The starting design is a 75-residue minibinder that rests two helices and its C-terminal tail against its target, peptide deformylase from a Planctomycetota bacterium. All structures and binding outcomes here are computed, not measured.

Target: MDVVQYPGPVLRRGGKKVESFGPDLSRLAEQMLETMYSSKGVGLAAPQVGVELDLLVFNPSGDPEDRSGERVLVNPELLERKGKEFGEEGCLSFPGLYADVERAVTVAIRFQDLQGAVHEERLTDFVARIVQHEIDHLRGVLFVDRLSSVEKLRVRTRLLEMEERVPAPSRGQARA

Starting design: DDDDTSRRFAQMMARRVRRRFPNGRGLKSRREYRAYRQFRRYYRLFRRAKNRRNRRRLYKLIFKNFPVLFGKPKI

Co-folded model of the target and the binder:
């Protein structure tokens, strides 16, 4: 699958609650994991592949040969946030852009698995950071929305380039 | 429960380092070599740490070296 690049409109629409649990959902989750790995990411949300569903996948190690770290979260919710810490984030929908983002250190989450069963977990540090980032995608919130004013200024030119899609010369006009 | 997340992720990082750089083979620069050695040193200490604050400190040192070996994560 192709990863939607900012400012693609689906990134702002986010996801909708998943109500049907079956082979189509499982196939989508697997396709998302494959897309995540081929893009060298550690997380991916369904809106990033143009699908408006409350579905996210991650593997904190980013290792396609260690599938034991794979997680698939359906209809995830943040129940609690504890602590604050700045950390560097990048996103597959913002190639080459990294910035410091403040996130909760510990989160409690509720989610469903691919069979629809409900789970609750506490996550910390980098894994908690991943989940907060991906849940934001499901709400149409992008990590650049959470930057301090100073960080926004630092990345401003790159964001404007992405938003305006600076015209590239045509194949026949500029490179000749 | 906090320790469980950190322990599991540290184990995942260690497995990836071992697979990618078996016995240190495949390192391409002095920067990578230093990160590999520091990762291994801190992971050994992390596994034996009995104090929660020290385990968390060691976990962060392990994680600091991981992107040097595998690139900055895209989340």
């Amino acid at each position: 699958m192709d990863v939607v690049q900012y400012p693609g409109p689906v990134l702002r629409r986010g996801g909708k609650k998943v109500e049907s649990f079956g082979p189509d959902l499982s196939r989508l989750a697997e396709q998302m994991l494959e897309t995540m790995y081929s893009s060298k990411g550690v997380g991916l949300a369904a809106p990033q592949v143009g699908v408006e569903l409350d579905l996210l996948v991650f593997n904190p190690s980013g290792d396609p040969e260690d599938r034991s770290g794979e997680r698939v979260l359906v209809n995830p919710e943040l129940l609690e946030r504890k602590g604050k810490e700045f950390g560097e984030e990048g996103c597959l929908s913002f190639p080459g852009l990294y910035a410091d983002v403040e996130r909760a250190v510990t989160v409690a989450i509720r989610f469903q698995d691919l069979q629809g069963a409900v789970h609750e977990e506490r996550l910390t540090d980098f894994v908690a950071r991943i989940v907060q980032h991906e849940i934001d995608h499901l709400r149409g919130v992008l990590f650049v929305d959470r930057l301090s004013s100073v960080e926004k200024l630092r990345v401003r030119t790159r964001l404007l380039e992405m938003e305006e899609r600076v015209p590239a010369p045509s194949r026949g006009q500029a490179r000749a | 429960d906090d320790d469980d997340t950190s322990r599991r992720f540290a184990q995942m990082m260690a497995r990836r380092v071992r697979r990618r750089f078996p016995n240190g083979r495949g390192l391409k620069s002095r920067r990578e070599y230093r990160a590999y050695r520091q990762f291994r040193r801190y992971y050994r200490l992390f596994r034996r740490a009995k104090n929660r604050r020290n385990r968390r400190r060691l976990y962060k040192l392990i994680f600091k070296n991981f992107p040097v070996l595998f690139g900055k994560p895209k989340i």

On binder helix 1, Phe9 lies against target Pro60, Phe126 and Val127, while Arg15 and Arg19 meet an acidic target loop. Helix 3 faces target Glu85, Asp125 and Phe126. The tail ends with Ile75 tucked among target Val42, Ile130 and His133. Each mutant is compared with its parent, the best design so far.

## Mutant 1

What does D2K/R19D/K60Q do to the starting design?

Result: It is predicted to bind more weakly, so the parent stays. Binder Asp19 loses arginine's salt bridges to target Asp63 and Glu65, and Gln60 reduces a salt bridge with target Glu85 to a hydrogen bond. Removing positive charge near these acids is the likely cost.

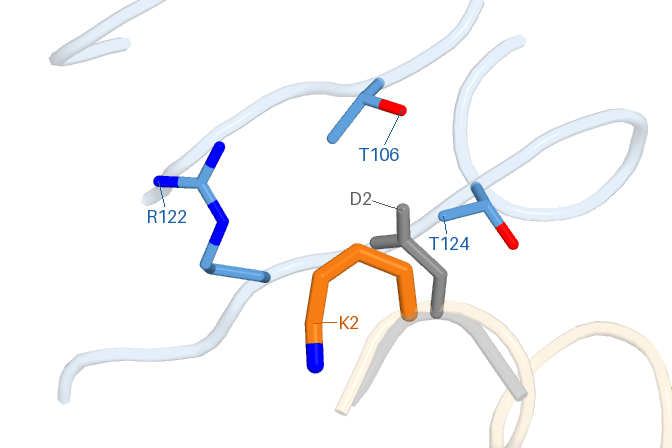
D2K, with the old side chain gray, the new one orange, and target Thr106, Arg122 and Thr124 blue. Only one of the repeated predictions is pictured each time, with dashes for its possible hydrogen bonds; the text goes by what most predictions agree on, which may be fewer bonds.

## Mutant 2

How does T5S/S6T/K74R fare?

Result: This mutant is predicted to bind more tightly and becomes the parent. Binder Ser5 hydrogen-bonds to the backbone of target Thr124, Thr6 bonds to target Thr124 and Asp125, and Arg74 reaches the backbone of target Ser39. The hydroxyls may anchor helix 1, though no mutation can be credited alone.

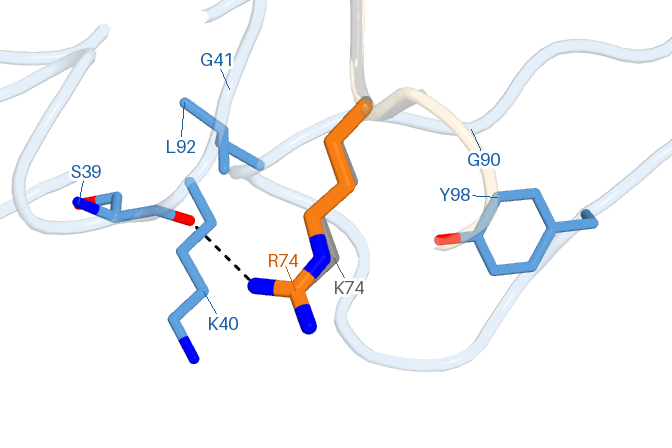
K74R beside target Ser39, Gly90 and Leu92.

## Mutant 3

What follows from D2N/R19S/R56E/I75V?

Result: Predicted binding is much weaker, and the parent stands. Binder Ser19 gives up the salt bridge to target Asp63, and Glu56 those to target Glu85 and Asp125, which may now repel it. Val75, a carbon smaller than isoleucine, no longer rests against target Val42, Glu89, Phe126 or Arg129.

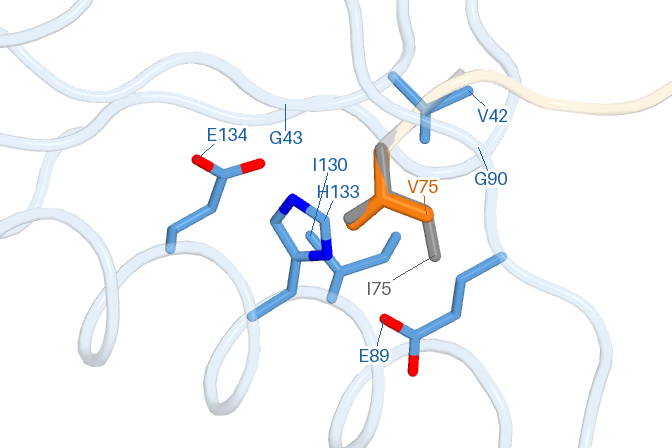
I75V among target Val42, Ile130 and His133.

## Mutant 4

What happens with F9Y/Y59L/F63I/I75V?

Result: The mutant is predicted to bind much more weakly and is dropped. Binder Tyr9 keeps phenylalanine's contacts, but Leu59 and Ile63 only graze target Asp125 and Phe126, where the rings had rested. With Val75 again filling less space, looser packing is a plausible cause.

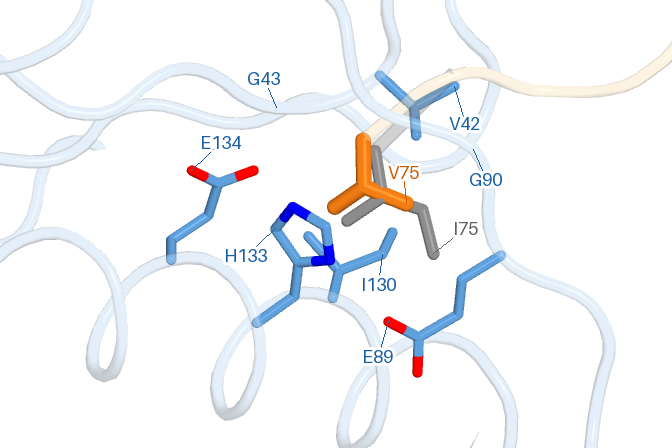
I75V with target Glu89, Gly90 and Ile130.

## Mutant 5

How does D2L/F9G/R56H/K72Q compare?

Result: Much weaker binding is predicted, so the parent remains. Binder Gly9 has no side chain to cover target Pro60, Phe126 and Val127, and may also loosen the helix. His56 and Gln72 trade salt bridges for hydrogen bonds to target Asp125 and Glu88. Leu2's added packing along the target strand apparently cannot compensate.

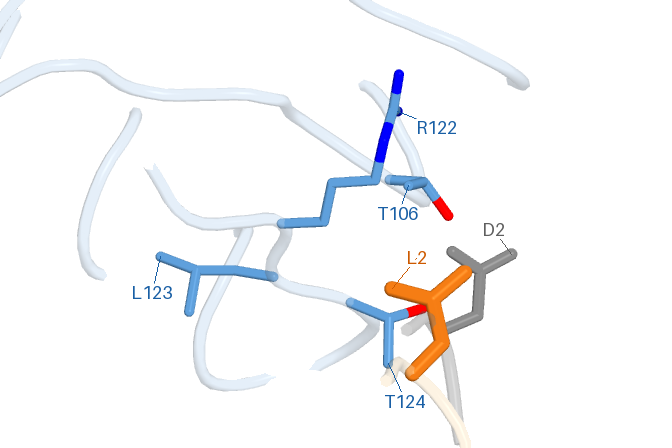
D2L beside target Thr106, Arg122, Leu123 and Thr124.

## Mutant 6

What about S5Y/M12Y/R56F/F63W?

Result: It is predicted to bind much more weakly and is set aside. The binder cannot be placed reliably, so no new contacts explain this. Bulky rings may crowd places where the parent's Ser5 and Met12 fit against target Leu123 and Gly69.

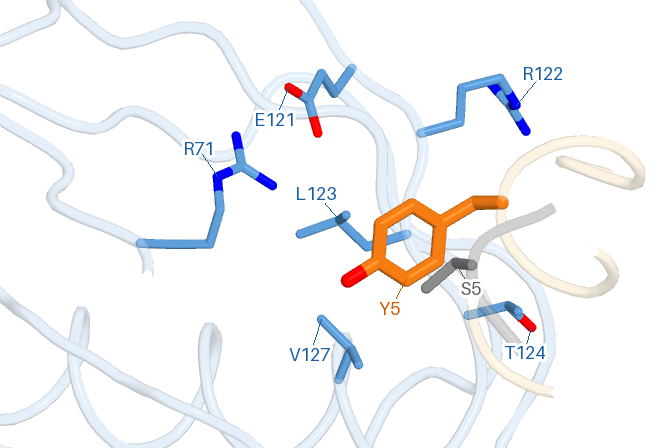
S5Y near target Leu123, Thr124 and Val127.

## Mutant 7

Where does R7I/M12L/R56H/F63H lead?

Result: The mutant is predicted to bind more tightly, and all four mutations carry forward. Binder Leu12 touches target Pro60 as well as Gly69, suggesting that its branched side chain fits better than methionine. His56 exchanges arginine's salt bridges for packing and a hydrogen bond with target Asp125, and His63 keeps a ring against target Phe126. Binder position 7 makes no lasting contact before or after. The individual contributions cannot be separated.

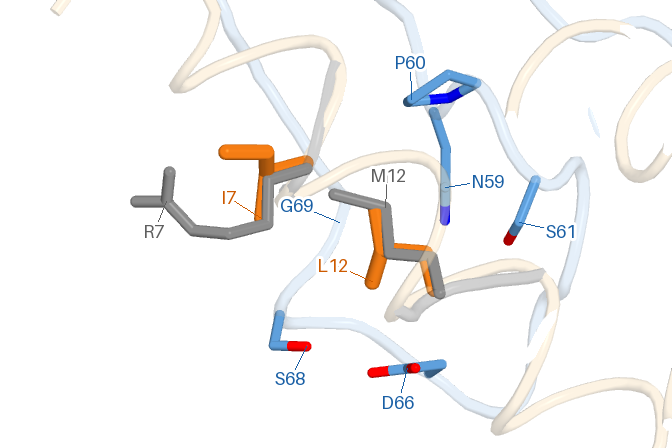
M12L and R7I, with target Pro60, Ser61 and Gly69.

## Mutant 8

What does D3E/S5E/F9Y/R15H do?

Result: It is predicted to bind much more weakly than the new parent, which stays. Binder Glu5 loses serine's hydrogen bonds to target Thr124, and neighbouring Thr6 loses its own. His15 has a hydrogen bond to target Asp66 in place of a salt bridge. Binder Tyr9 keeps the same partners, so the polar losses are the more visible explanation.

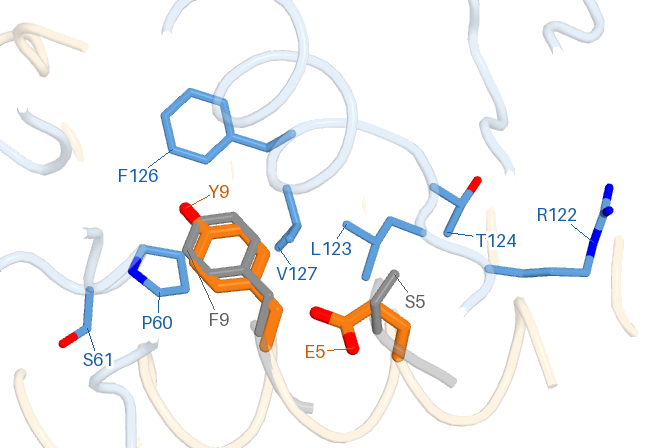
S5E and F9Y with target Pro60, Thr124, Phe126 and Val127.

## Mutant 9

How does S5R/R8H/F9I/R15S turn out?

Result: Predicted binding weakens greatly, and the mutant is discarded. Binder Arg5 pairs with target Glu121 but sits near the target's like-charged Arg71, and positions 5 and 6 lose their hydrogen bonds. Ile9 misses target Phe126, and Ser15 hardly reaches target Asp66. A new bond from His8 to the backbone of target Ser68 seems insufficient.

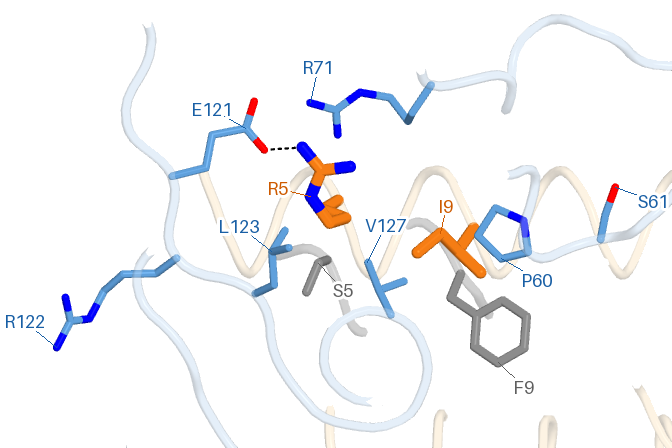
S5R and F9I with target Pro60, Arg71, Glu121 and Val127.

## Mutant 10

What comes of S5M/T6S/L12Q/H56R?

Result: This mutant is predicted to bind much more weakly and is not kept. Binder Met5 and Ser6 lack the parent's hydrogen bonds to target Thr124, while polar Gln12 leaves target Pro60 and Gly69 for Ser61. These losses probably outweigh Arg56's restored salt bridge to target Asp125.

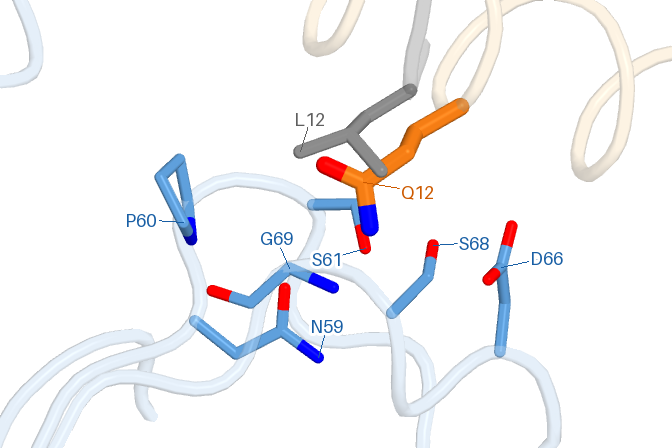
L12Q near target Pro60, Ser61 and Gly69.

## Mutant 11

What is the effect of L12M/R15Y/R19A?

Result: Weaker binding is predicted, leaving the parent in place. Binder Tyr15 and Ala19 let go of target Asp66 and Asp63, and Met12 loses target Pro60. Neutral side chains appear to suit this acidic loop less well than arginines.

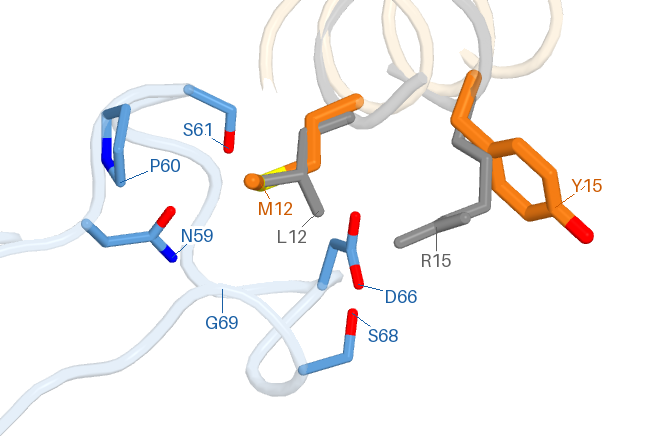
L12M and R15Y beside target Pro60, Asp66 and Ser68.

## Mutant 12

How does R19K/K72R/R74A compare?

Result: It is predicted to bind about as tightly as the parent, which is retained. Binder Lys19 and Arg72 preserve the salt bridges to target Asp63 and Glu88. Ala74 loses the bond to target Ser39 but keeps its backbone bond to target Val42, suggesting that the long side chain is dispensable here.

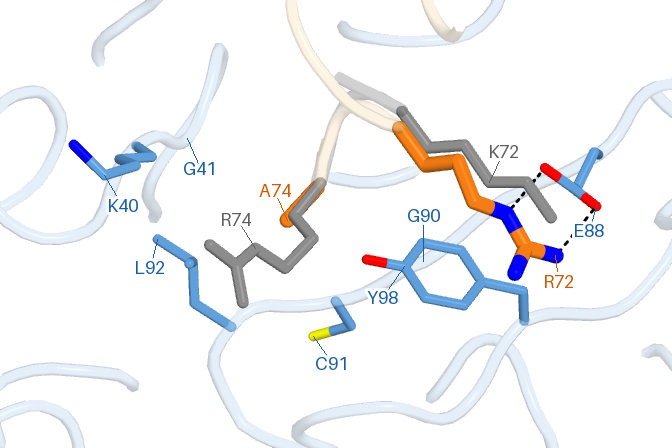
R74A and K72R with target Glu88, Leu92 and Tyr98.

## Mutant 13

What happens with D2N/R19I/Y59M/K72L?

Result: The mutant is predicted to bind much more weakly, so the parent continues. Its placement is too uncertain to read contacts from. In the parent, Asp2, Arg19 and Lys72 pair with target Arg122, Asp63 and Glu88, so removing those binder charges together may be responsible.

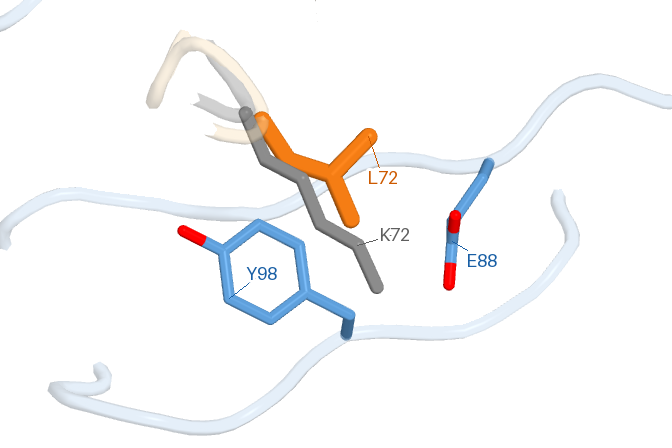
K72L beside target Glu88 and Tyr98.

## Mutant 14

How does Y59M/H63K/R74Q fare?

Result: It is predicted to bind more weakly and is left behind. Binder Met59 loses tyrosine's contact with target Asp125, while Lys63 still touches target Phe126. Gln74 gives up target Ser39 and meets target Tyr98. Losing the rings on helix 3 may matter most, since binder position 74 tolerates alanine.

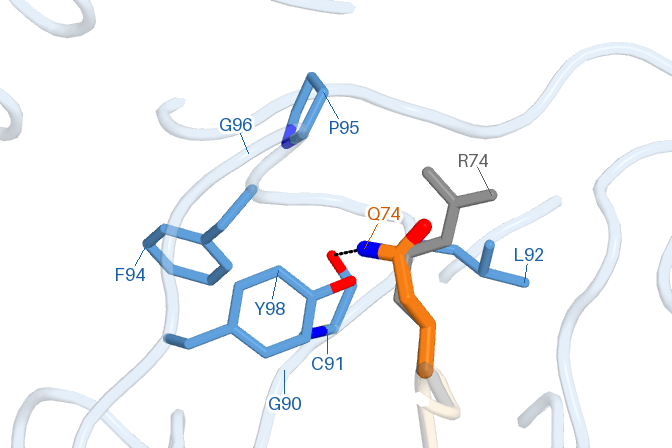
R74Q near target Cys91, Leu92 and Tyr98.

## Mutant 15

What does S5L/K60Y/R74L bring?

Result: Much weaker binding is predicted, and the parent holds. Binder Leu5 and Thr6 no longer hydrogen-bond to the target, and Tyr60 loses lysine's salt bridge to target Glu85. Leu74 keeps the backbone bond to target Val42. A larger residue at binder position 5 again seems to unsettle its neighbour.

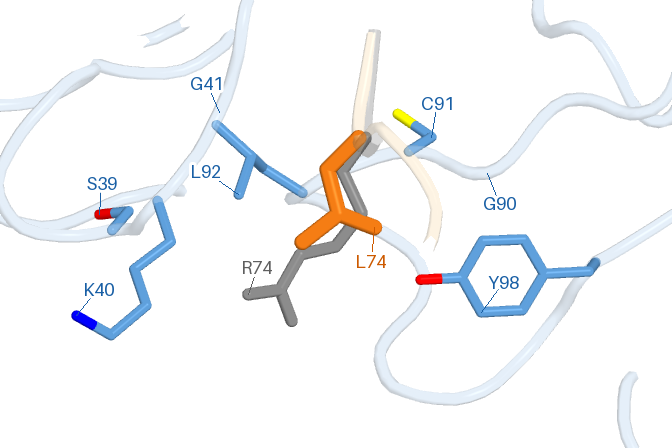
R74L among target Gly90, Leu92 and Tyr98.

## The final design and what the target favors

The best design is mutant 7, which carries T5S/S6T/R7I/M12L/R56H/F63H/K74R and is predicted to bind more tightly than the start, with a confidently modelled interface.

Final design: DDDDSTIRFAQLMARRVRRRFPNGRGLKSRREYRAYRQFRRYYRLFRRAKNRRNRHRLYKLIHKNFPVLFGKPRI

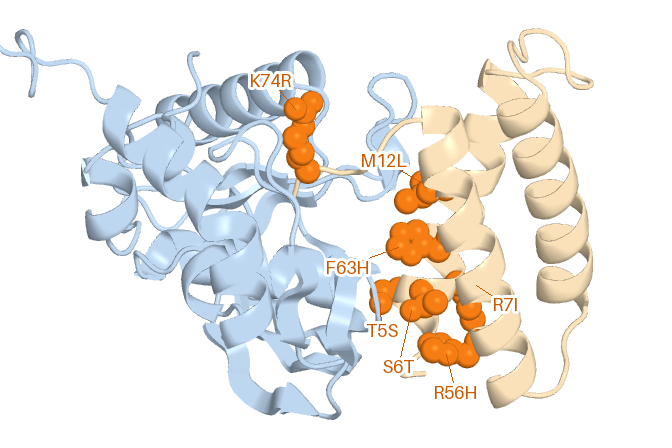
The final complex, with the target pale blue, the binder pale orange and side chains that differ from the start as orange spheres.

Because mutations always come in groups, these preferences are inferences. On binder helix 1, the predictions favor small hydroxyl residues, Ser5 and Thr6, against target Thr124 and Asp125, and hydrophobic Phe9 and Leu12 around target Pro60. They favor positive charge at binder positions 15, 19, 60 and 72, facing target Asp66, Asp63, Glu85 and Glu88. On helix 3, they favor His56 and Tyr59 beside target Asp125 and a modest ring at position 63 against target Phe126. In the tail, they favor backbone bonds to target Val42 and Gly90, with Ile75 filling its pocket.

The changes that accompany weaker predicted binding are the ones to avoid: enlarging binder position 5, replacing Phe9 or Tyr59, shortening Ile75, and removing the positive charges that face the target's acidic loop.